# Tuning a nanobody against a type I site-specific deoxyribonuclease

The target, all or part of this *Leptotrichia hongkongensis* enzyme, had the sequence: MFTQLNERDVETYIDNELKNLKWNDNPQDMNECNVYKQRVKTTKQKNKLKGKKPDYVLYKEKTDEPLAVIEAKRPFENLEKAQSQAMNYAEKINAPIVFVTDGIYTKTHHMKKQKPLYLNGEEVDELLSHSTLLNFLNDNIYNTQDKRVITSRQ

The starting nanobody (VHH) had the sequence: QVQLQESGGGLVQAGGSLRLSCAASGSVFKIRLMGWYRQAPGKQRELVAAIFPGNVPLYANSVKGRFTISRDNAANTVYLQMNSLKPEDTAVYYCNVIILGPSRELAEYWGQGTQVTVSS

Backbone model:
Amino acid sequence: MFTQLNERDVETYIDNELKNLKWNDNPQDMNECNVYKQRVKTTKQKNKLKGKKPDYVLYKEKTDEPLAVIEAKRPFENLEKAQSQAMNYAEKINAPIVFVTDGIYTKTHHMKKQKPLYLNGEEVDELLSHSTLLNFLNDNIYNTQDKRVITSRQ
Amino acid sequence: QVQLQESGGGLVQAGGSLRLSCAASGSVFKIRLMGWYRQAPGKQRELVAAIFPGNVPLYANSVKGRFTISRDNAANTVYLQMNSLKPEDTAVYYCNVIILGPSRELAEYWGQGTQVTVSS
């Protein structure tokens, strides 16, 4: 019964996983930092959010271009509300990918395709590196095949 | 139809060490979260340590620096190395795991508990 875990514990998991995936979350590294926590990079993006603060925004290296929004939730909470909230943020700042995670399960959503990310026919259930996200956005490899949609079966 | 087997408890003098193990068997697909709880007589069960996917550990403040959690994914086993044990660490220790099934369903499993007793 991991009900004593809270959202900050999940954020600790996210922080460490992003480092393992080689994202740069060091705010002192102004040119290379591409992980923004509880904030966005530009004033235009901040104005579009009207004071709302995504848990995380991931940026394309050395640009102001958002790649993804991440929202954290406590384990065992319904992720649907968090996903809707993250999709709202992503729409406002034109971030193409959404992640929602409780440290146990990670849901993905491609804002343009309106479906999860798939790799090798399997739904992606983890956070992704900068290079892997770019491959998905450039429609490289298996991320354009949804086997469940293609077969039209249950 | 997942079973947890705990081992490694016992009696030890203060300052000593014990290593707890918990092996999961059965219809195990993906183990996502593993950890240890403890319950002393007359107290509520409390989280001791947990380990997230990607081997990210989390510890209760009372055990930080003394306990180390680790996992062996090939053996579906979680370990708790308990060093510098104190009498207040005396409790029944329970293994807890969260498993993600092939249809993406989550299931929680508990061990039966193993007694740890630290004498002064």

Residues are numbered sequentially along each chain, not by an antibody scheme. The site comprised the target's N-terminus (M1 to L5), a helical face (R8 to N20), a loop and strand (G103 to T106), and the acidic E123 and D125. The nanobody met it with all three CDRs and part of its framework.

All structures and binding effects here are model predictions, not experimental findings. Each step was compared with the reference, meaning the best design up to that point.

## Step 1: L58→I

Predicted affinity increased following L58→I in CDR2. The leucine had rested against target D9, whereas isoleucine also reached L5. Nearby, binder F52 gained contact with target D9 and V10, and binder V56 with target T12, although framework R45 lost a backbone hydrogen bond. Moving the side-chain branch probably improved the fit against the helix. This variant became the reference.

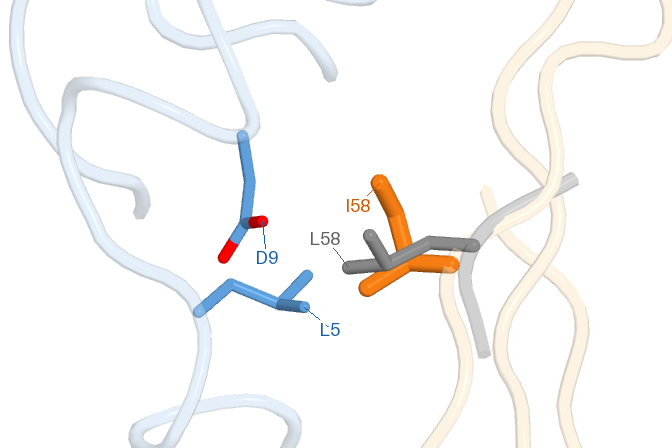
L58→I beside target L5 and D9, with the old side chain gray, the new one orange and target residues blue. Here and below, any dashes link polar atoms that lie close in one sampled model; the description keeps to bonds found in a majority of the models.

## Step 2: F52→G

With F52→G applied in CDR2, predicted binding was greatly reduced. The phenyl ring had lain against target D9, V10, Y13 and G103, and without it the model found no reliable binding arrangement. Glycine presumably left a gap where a hydrophobic side chain had bridged helix and loop.

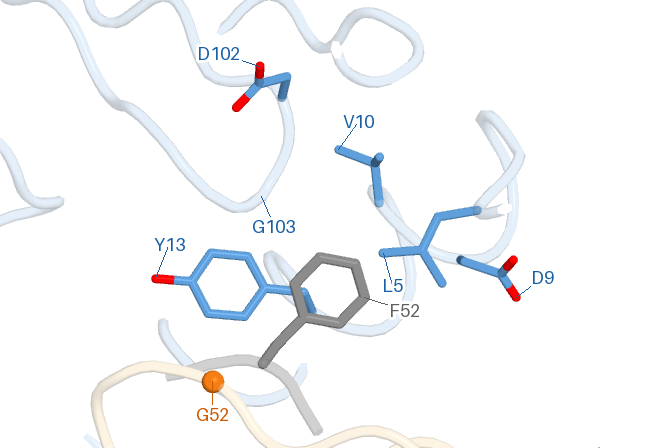
F52→G among target L5, D9, V10, Y13 and G103.

## Step 3: V56→I

According to the model, V56→I in CDR2 likely enhanced binding. Valine had touched target T12, Y13 and N16; isoleucine kept Y13 and N16 but exchanged T12 for E17. Its extra carbon apparently extended the nonpolar cover along the helix, outweighing some lost contacts with target M1 and F2. The mutation was carried forward.

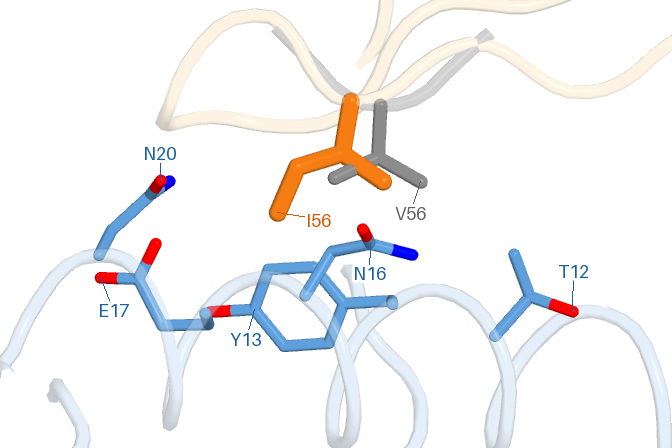
V56→I beside target T12, Y13, N16 and E17.

## Step 4: R32→Y

R32→Y in CDR1 was predicted to be a strongly affinity-reducing change. Arginine had leaned on target I104. Tyrosine added contact with Y105 and a hydrogen bond to D125, but binder L100 and R104 no longer lay against target Y105. The rigid ring may have displaced these CDR3 residues, and it removed a positive charge near an acidic patch.

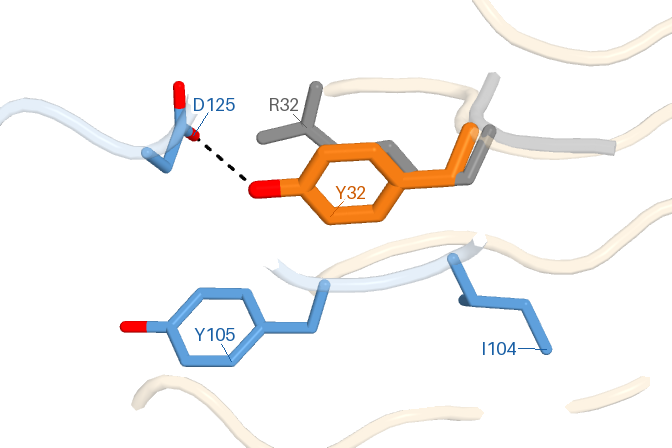
R32→Y with target I104, Y105 and D125.

## Step 5: R32→H/I56→T

Modelled affinity fell sharply following R32→H/I56→T. In CDR1, histidine kept contact with target I104 and hydrogen-bonded to the G103 backbone. In CDR2, threonine hydrogen-bonded to target N16 but gave up E17 for T12. The new polar bonds apparently did not repay the loss of arginine's charge or isoleucine's nonpolar surface, though the two effects could not be separated.

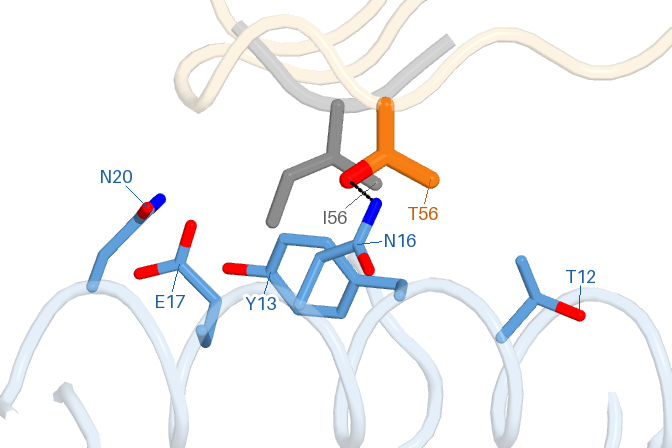
I56→T beside target T12, Y13, N16 and E17.

## Step 6: A50→G/F52→R/E108→L

With A50→G/F52→R/E108→L applied, binding was expected to be far weaker, and no dependable complex emerged. In CDR2, A50 had only grazed target L5, while F52 had sat among L5, D9, Y13 and G103. In CDR3, E108 had hydrogen-bonded to the backbone of target M1. Putting a charge in the hydrophobic seat or removing that bond could each have hurt, but neither was isolated.

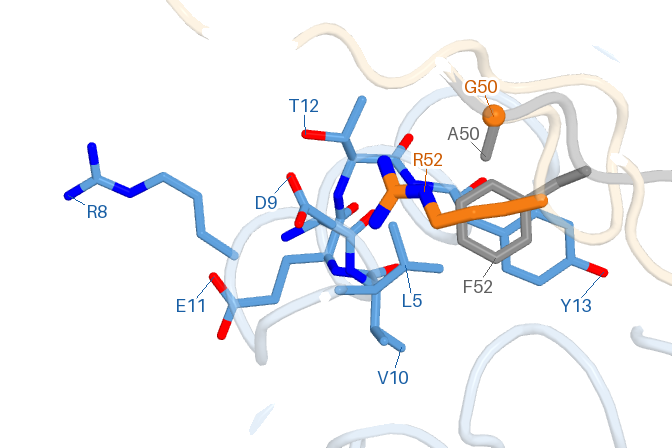
F52→R and A50→G, laid onto the earlier design's pose, near target L5, D9, V10 and Y13.

## Step 7: F52→L/G101→D

The model indicated that F52→L/G101→D likely enhanced binding. Leucine retained the ring's contacts with target L5 and Y13 while releasing D9 and G103, and neighboring P53 now met target Y13. Position 101 in CDR3 made no lasting contact as either residue. A smaller hydrophobe may have let CDR2 settle better, but the gain could be credited only to the pair. Both mutations entered the reference.

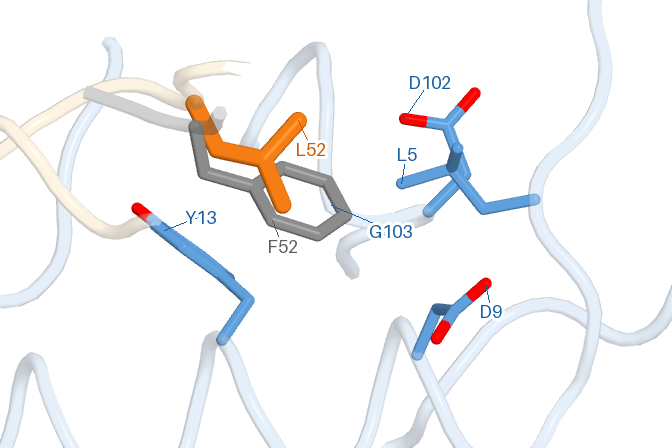
F52→L among target L5, D9, Y13 and G103.

## Step 8: V28→L

V28→L in CDR1 was a predicted affinity-neutral change. Neither residue engaged the target consistently, so this conservative exchange had little to act on. The reference was unchanged.

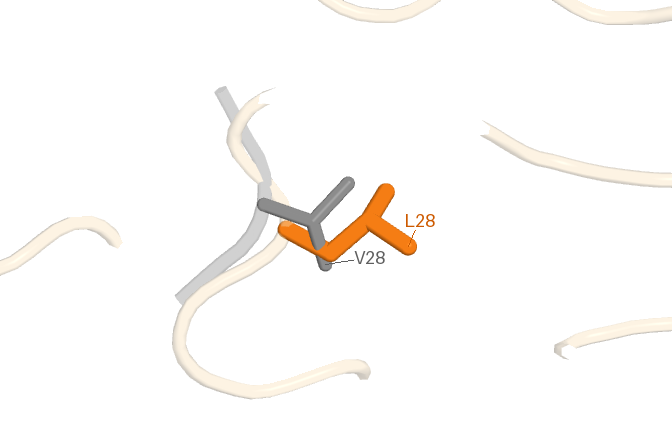
V28→L, with no target residue close enough to be drawn.

## Step 9: L33→Y/I99→T/S103→T

Computed affinity was roughly maintained following L33→Y/I99→T/S103→T. In CDR1, tyrosine kept leucine's contact with target I104 and also reached T3, while the two CDR3 positions stayed uninvolved. Binder P53 gained target I104, but binder I58 lost target L5, so gains and losses may have cancelled. The variant was not kept.

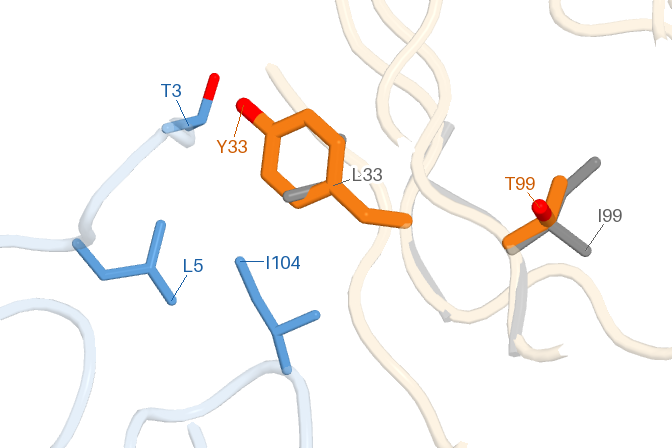
L33→Y and I99→T, with target T3, L5 and I104.

## Step 10: V28→L/F29→G/L33→Y

With V28→L/F29→G/L33→Y applied in CDR1, predicted binding was enhanced. Y33 again spanned target T3 and I104, and framework Y37 gained contact with target F2 and a hydrogen bond to T3. Positions 28 and 29 had no persistent target contact before or after.

The other two mutations had appeared in neutral variants, which suggested that F29→G contributed, perhaps by letting the loop relax around Y33. It was never tested alone, however. All three were carried forward.

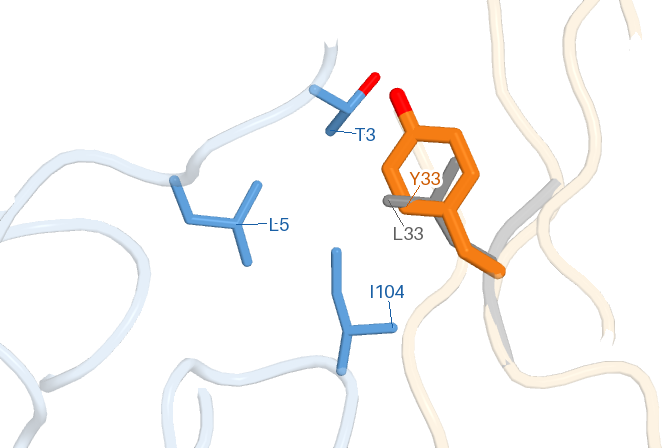
L33→Y with target T3, L5 and I104.

## Step 11: G54→H/L100→W

By the model's account, G54→H/L100→W likely diminished binding severely. In CDR2, the G54 backbone had hydrogen-bonded to target N20; histidine bonded to E17 and E126 instead. In CDR3, tryptophan met target Y105 just as leucine had. Meanwhile, binder R32 lost its hydrogen bonds to the backbone of target I104 and D125. Added bulk at either position may have shifted the nanobody.

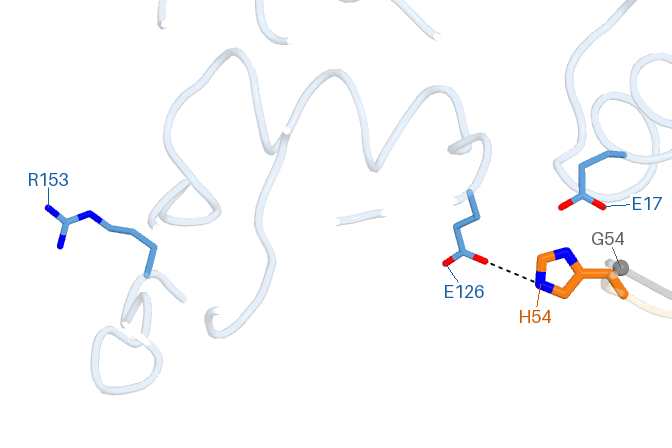
G54→H with target E17, E126 and R153.

## Step 12: L52→Y

In the modelled complex, L52→Y was a strongly affinity-reducing change. Tyrosine touched target G103 and I104 as well as leucine's partners, L5 and Y13, but binder I58 lost target L5 and binder Y37 lost target F2. Phenylalanine had been tolerated here earlier, so the likely problem was the hydroxyl, which adds length and polarity in a largely nonpolar space.

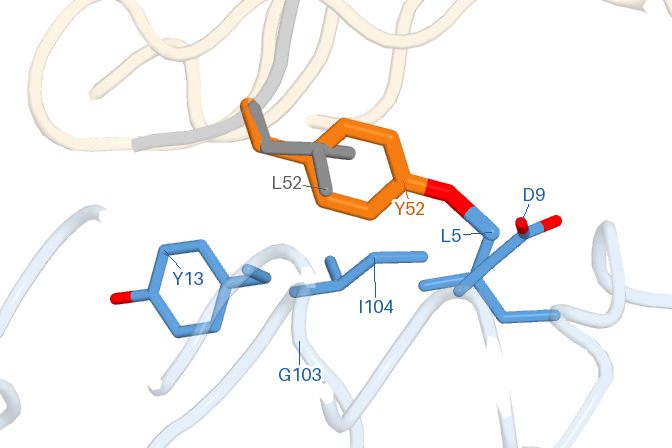
L52→Y among target L5, Y13, G103 and I104.

## Step 13: E108→H

Predicted affinity decreased following E108→H in CDR3. Glutamate had lain along target M1 and F2, hydrogen-bonding to the backbone of F2 and T3 and to the T3 side chain. Histidine still touched F2 and T3, but of those bonds it kept only the one to the T3 backbone. A carboxylate probably suited this run of hydrogen-bond donors better than an imidazole.

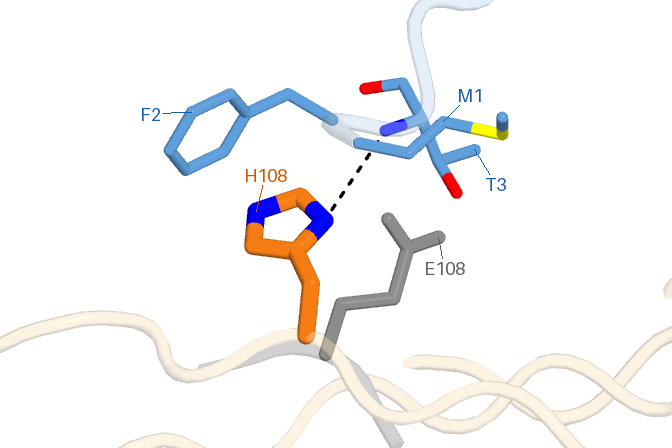
E108→H beside target M1, F2 and T3.

## Step 14: R32→S

With R32→S applied, binding was expected to be reduced. In this reference, arginine formed a salt bridge with target D125 and hydrogen bonds to the backbone of I104 and D125. Serine merely brushed I104. Together with the tyrosine and histidine variants, this suggested that the position needed length, flexibility and positive charge.

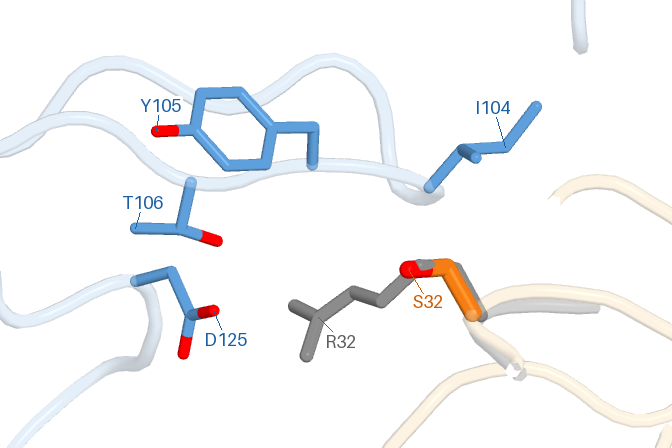
R32→S with target I104, Y105 and D125.

## Step 15: G54→W

The model suggested that G54→W diminished binding drastically. Glycine's backbone had bonded to target N20, whereas the tryptophan variant could not be placed on the target with confidence. As the histidine variant had hinted, this part of CDR2 probably lacked room for a large side chain, or needed glycine's backbone freedom.

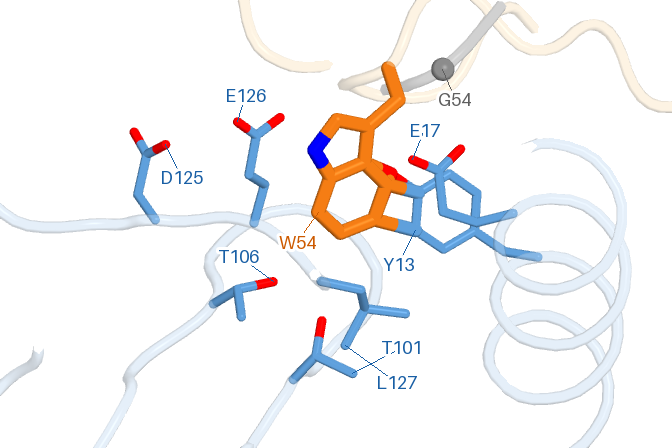
G54→W with target Y13, E17, D125 and E126.

## Step 16: I56→S/P57→Y

I56→S/P57→Y in CDR2 was computed to be a strongly affinity-reducing change. Serine kept target Y13 and hydrogen-bonded to E17, but lost isoleucine's close fit against N16 and E17. Position 57 stayed marginal, skimming target N16 instead of T12. Binder L52 and I58 both lost target L5. A smaller, polar residue 56 or the loss of proline's rigidity could have loosened the loop.

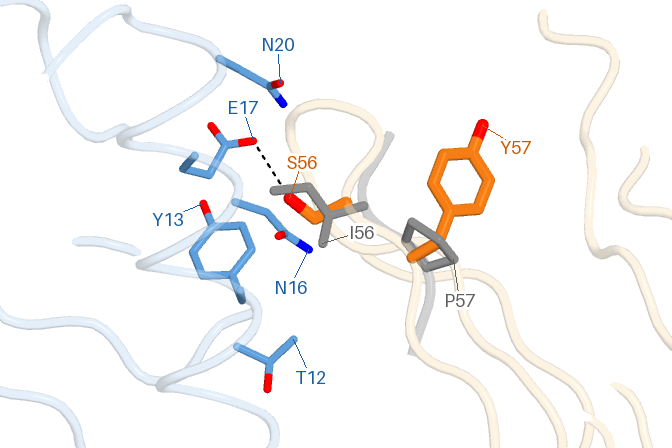
I56→S and P57→Y beside target T12, Y13, N16 and E17.

## Step 17: R104→Y

Modelled affinity declined following R104→Y in CDR3. Arginine had formed salt bridges with target E123 and D125 and a hydrogen bond to Y105. Tyrosine stayed against E123 and bonded to its backbone, but a neutral ring could not replace the charge pairing, which probably explained the loss.

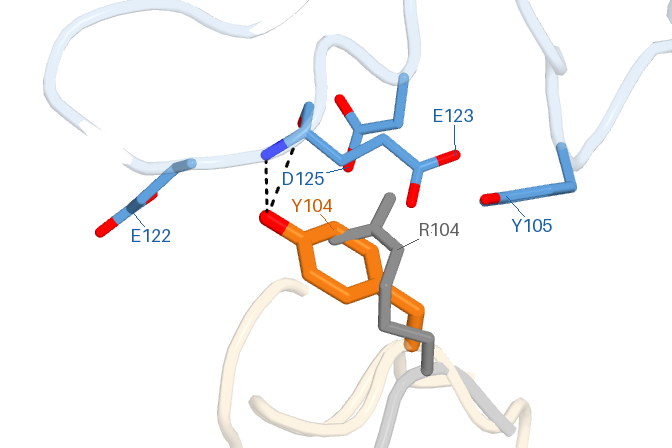
R104→Y with target Y105, E123 and D125.

## Step 18: E108→T

With E108→T applied, predicted binding was reduced. Threonine made only glancing contact with target M1 and T3 and none of glutamate's hydrogen bonds, and binder Y37 also lost its hold on target F2 and T3. Like histidine, threonine seemed to lack the reach and the carboxylate needed to secure the N-terminus.

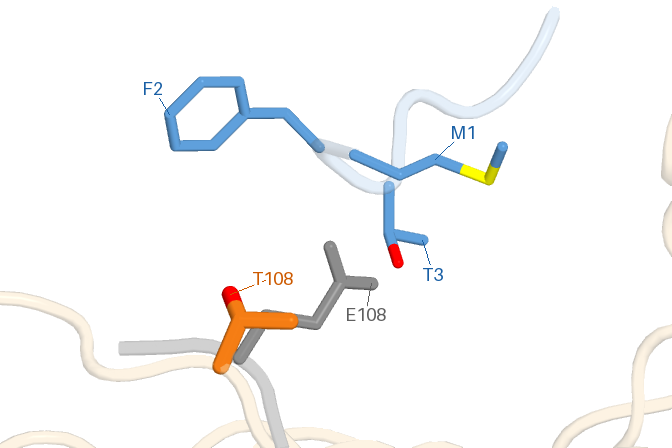
E108→T beside target M1, F2 and T3.

## The resulting design

The best design came from step 10 and carried V28→L/F29→G/L33→Y/F52→L/V56→I/L58→I/G101→D. It was predicted to bind far better than the starting nanobody, with a confidently modelled interface.

Its sequence was: QVQLQESGGGLVQAGGSLRLSCAASGSLGKIRYMGWYRQAPGKQRELVAAILPGNIPIYANSVKGRFTISRDNAANTVYLQMNSLKPEDTAVYYCNVIILDPSRELAEYWGQGTQVTVSS

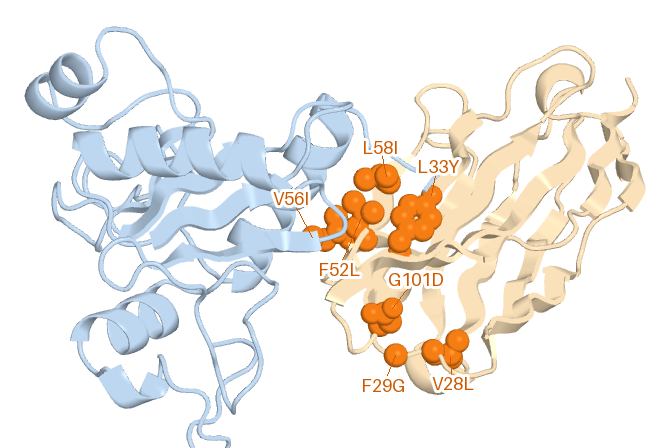
The whole final complex, with the target pale blue, the binder pale orange and the side chains that differ from the start as orange spheres.

## What this target wants from a binder

Against target L5 and the helix around Y13, the predictions favored medium-sized hydrophobic side chains in CDR2: leucine at binder position 52 and isoleucine at 56 and 58. They also favored keeping glycine at 54.

At the acidic patch, they favored arginine at binder positions 32 and 104, pairing with target D125 and, for 104, E123. At the target's N-terminus, they favored glutamate at binder position 108. Binder Y33, Y37 and I98 also lay along that segment, although their individual contributions were not isolated.

The predictions argued against glycine, tyrosine and probably arginine at 52, bulk at 54, and replacing R32, R104 or E108. Small polar residues at 56 appeared only in poor variants, though always with another mutation. Several variants gained hydrogen bonds yet fared worse, so a new contact is best weighed against the hydrophobic fit and charge pairing it disturbs.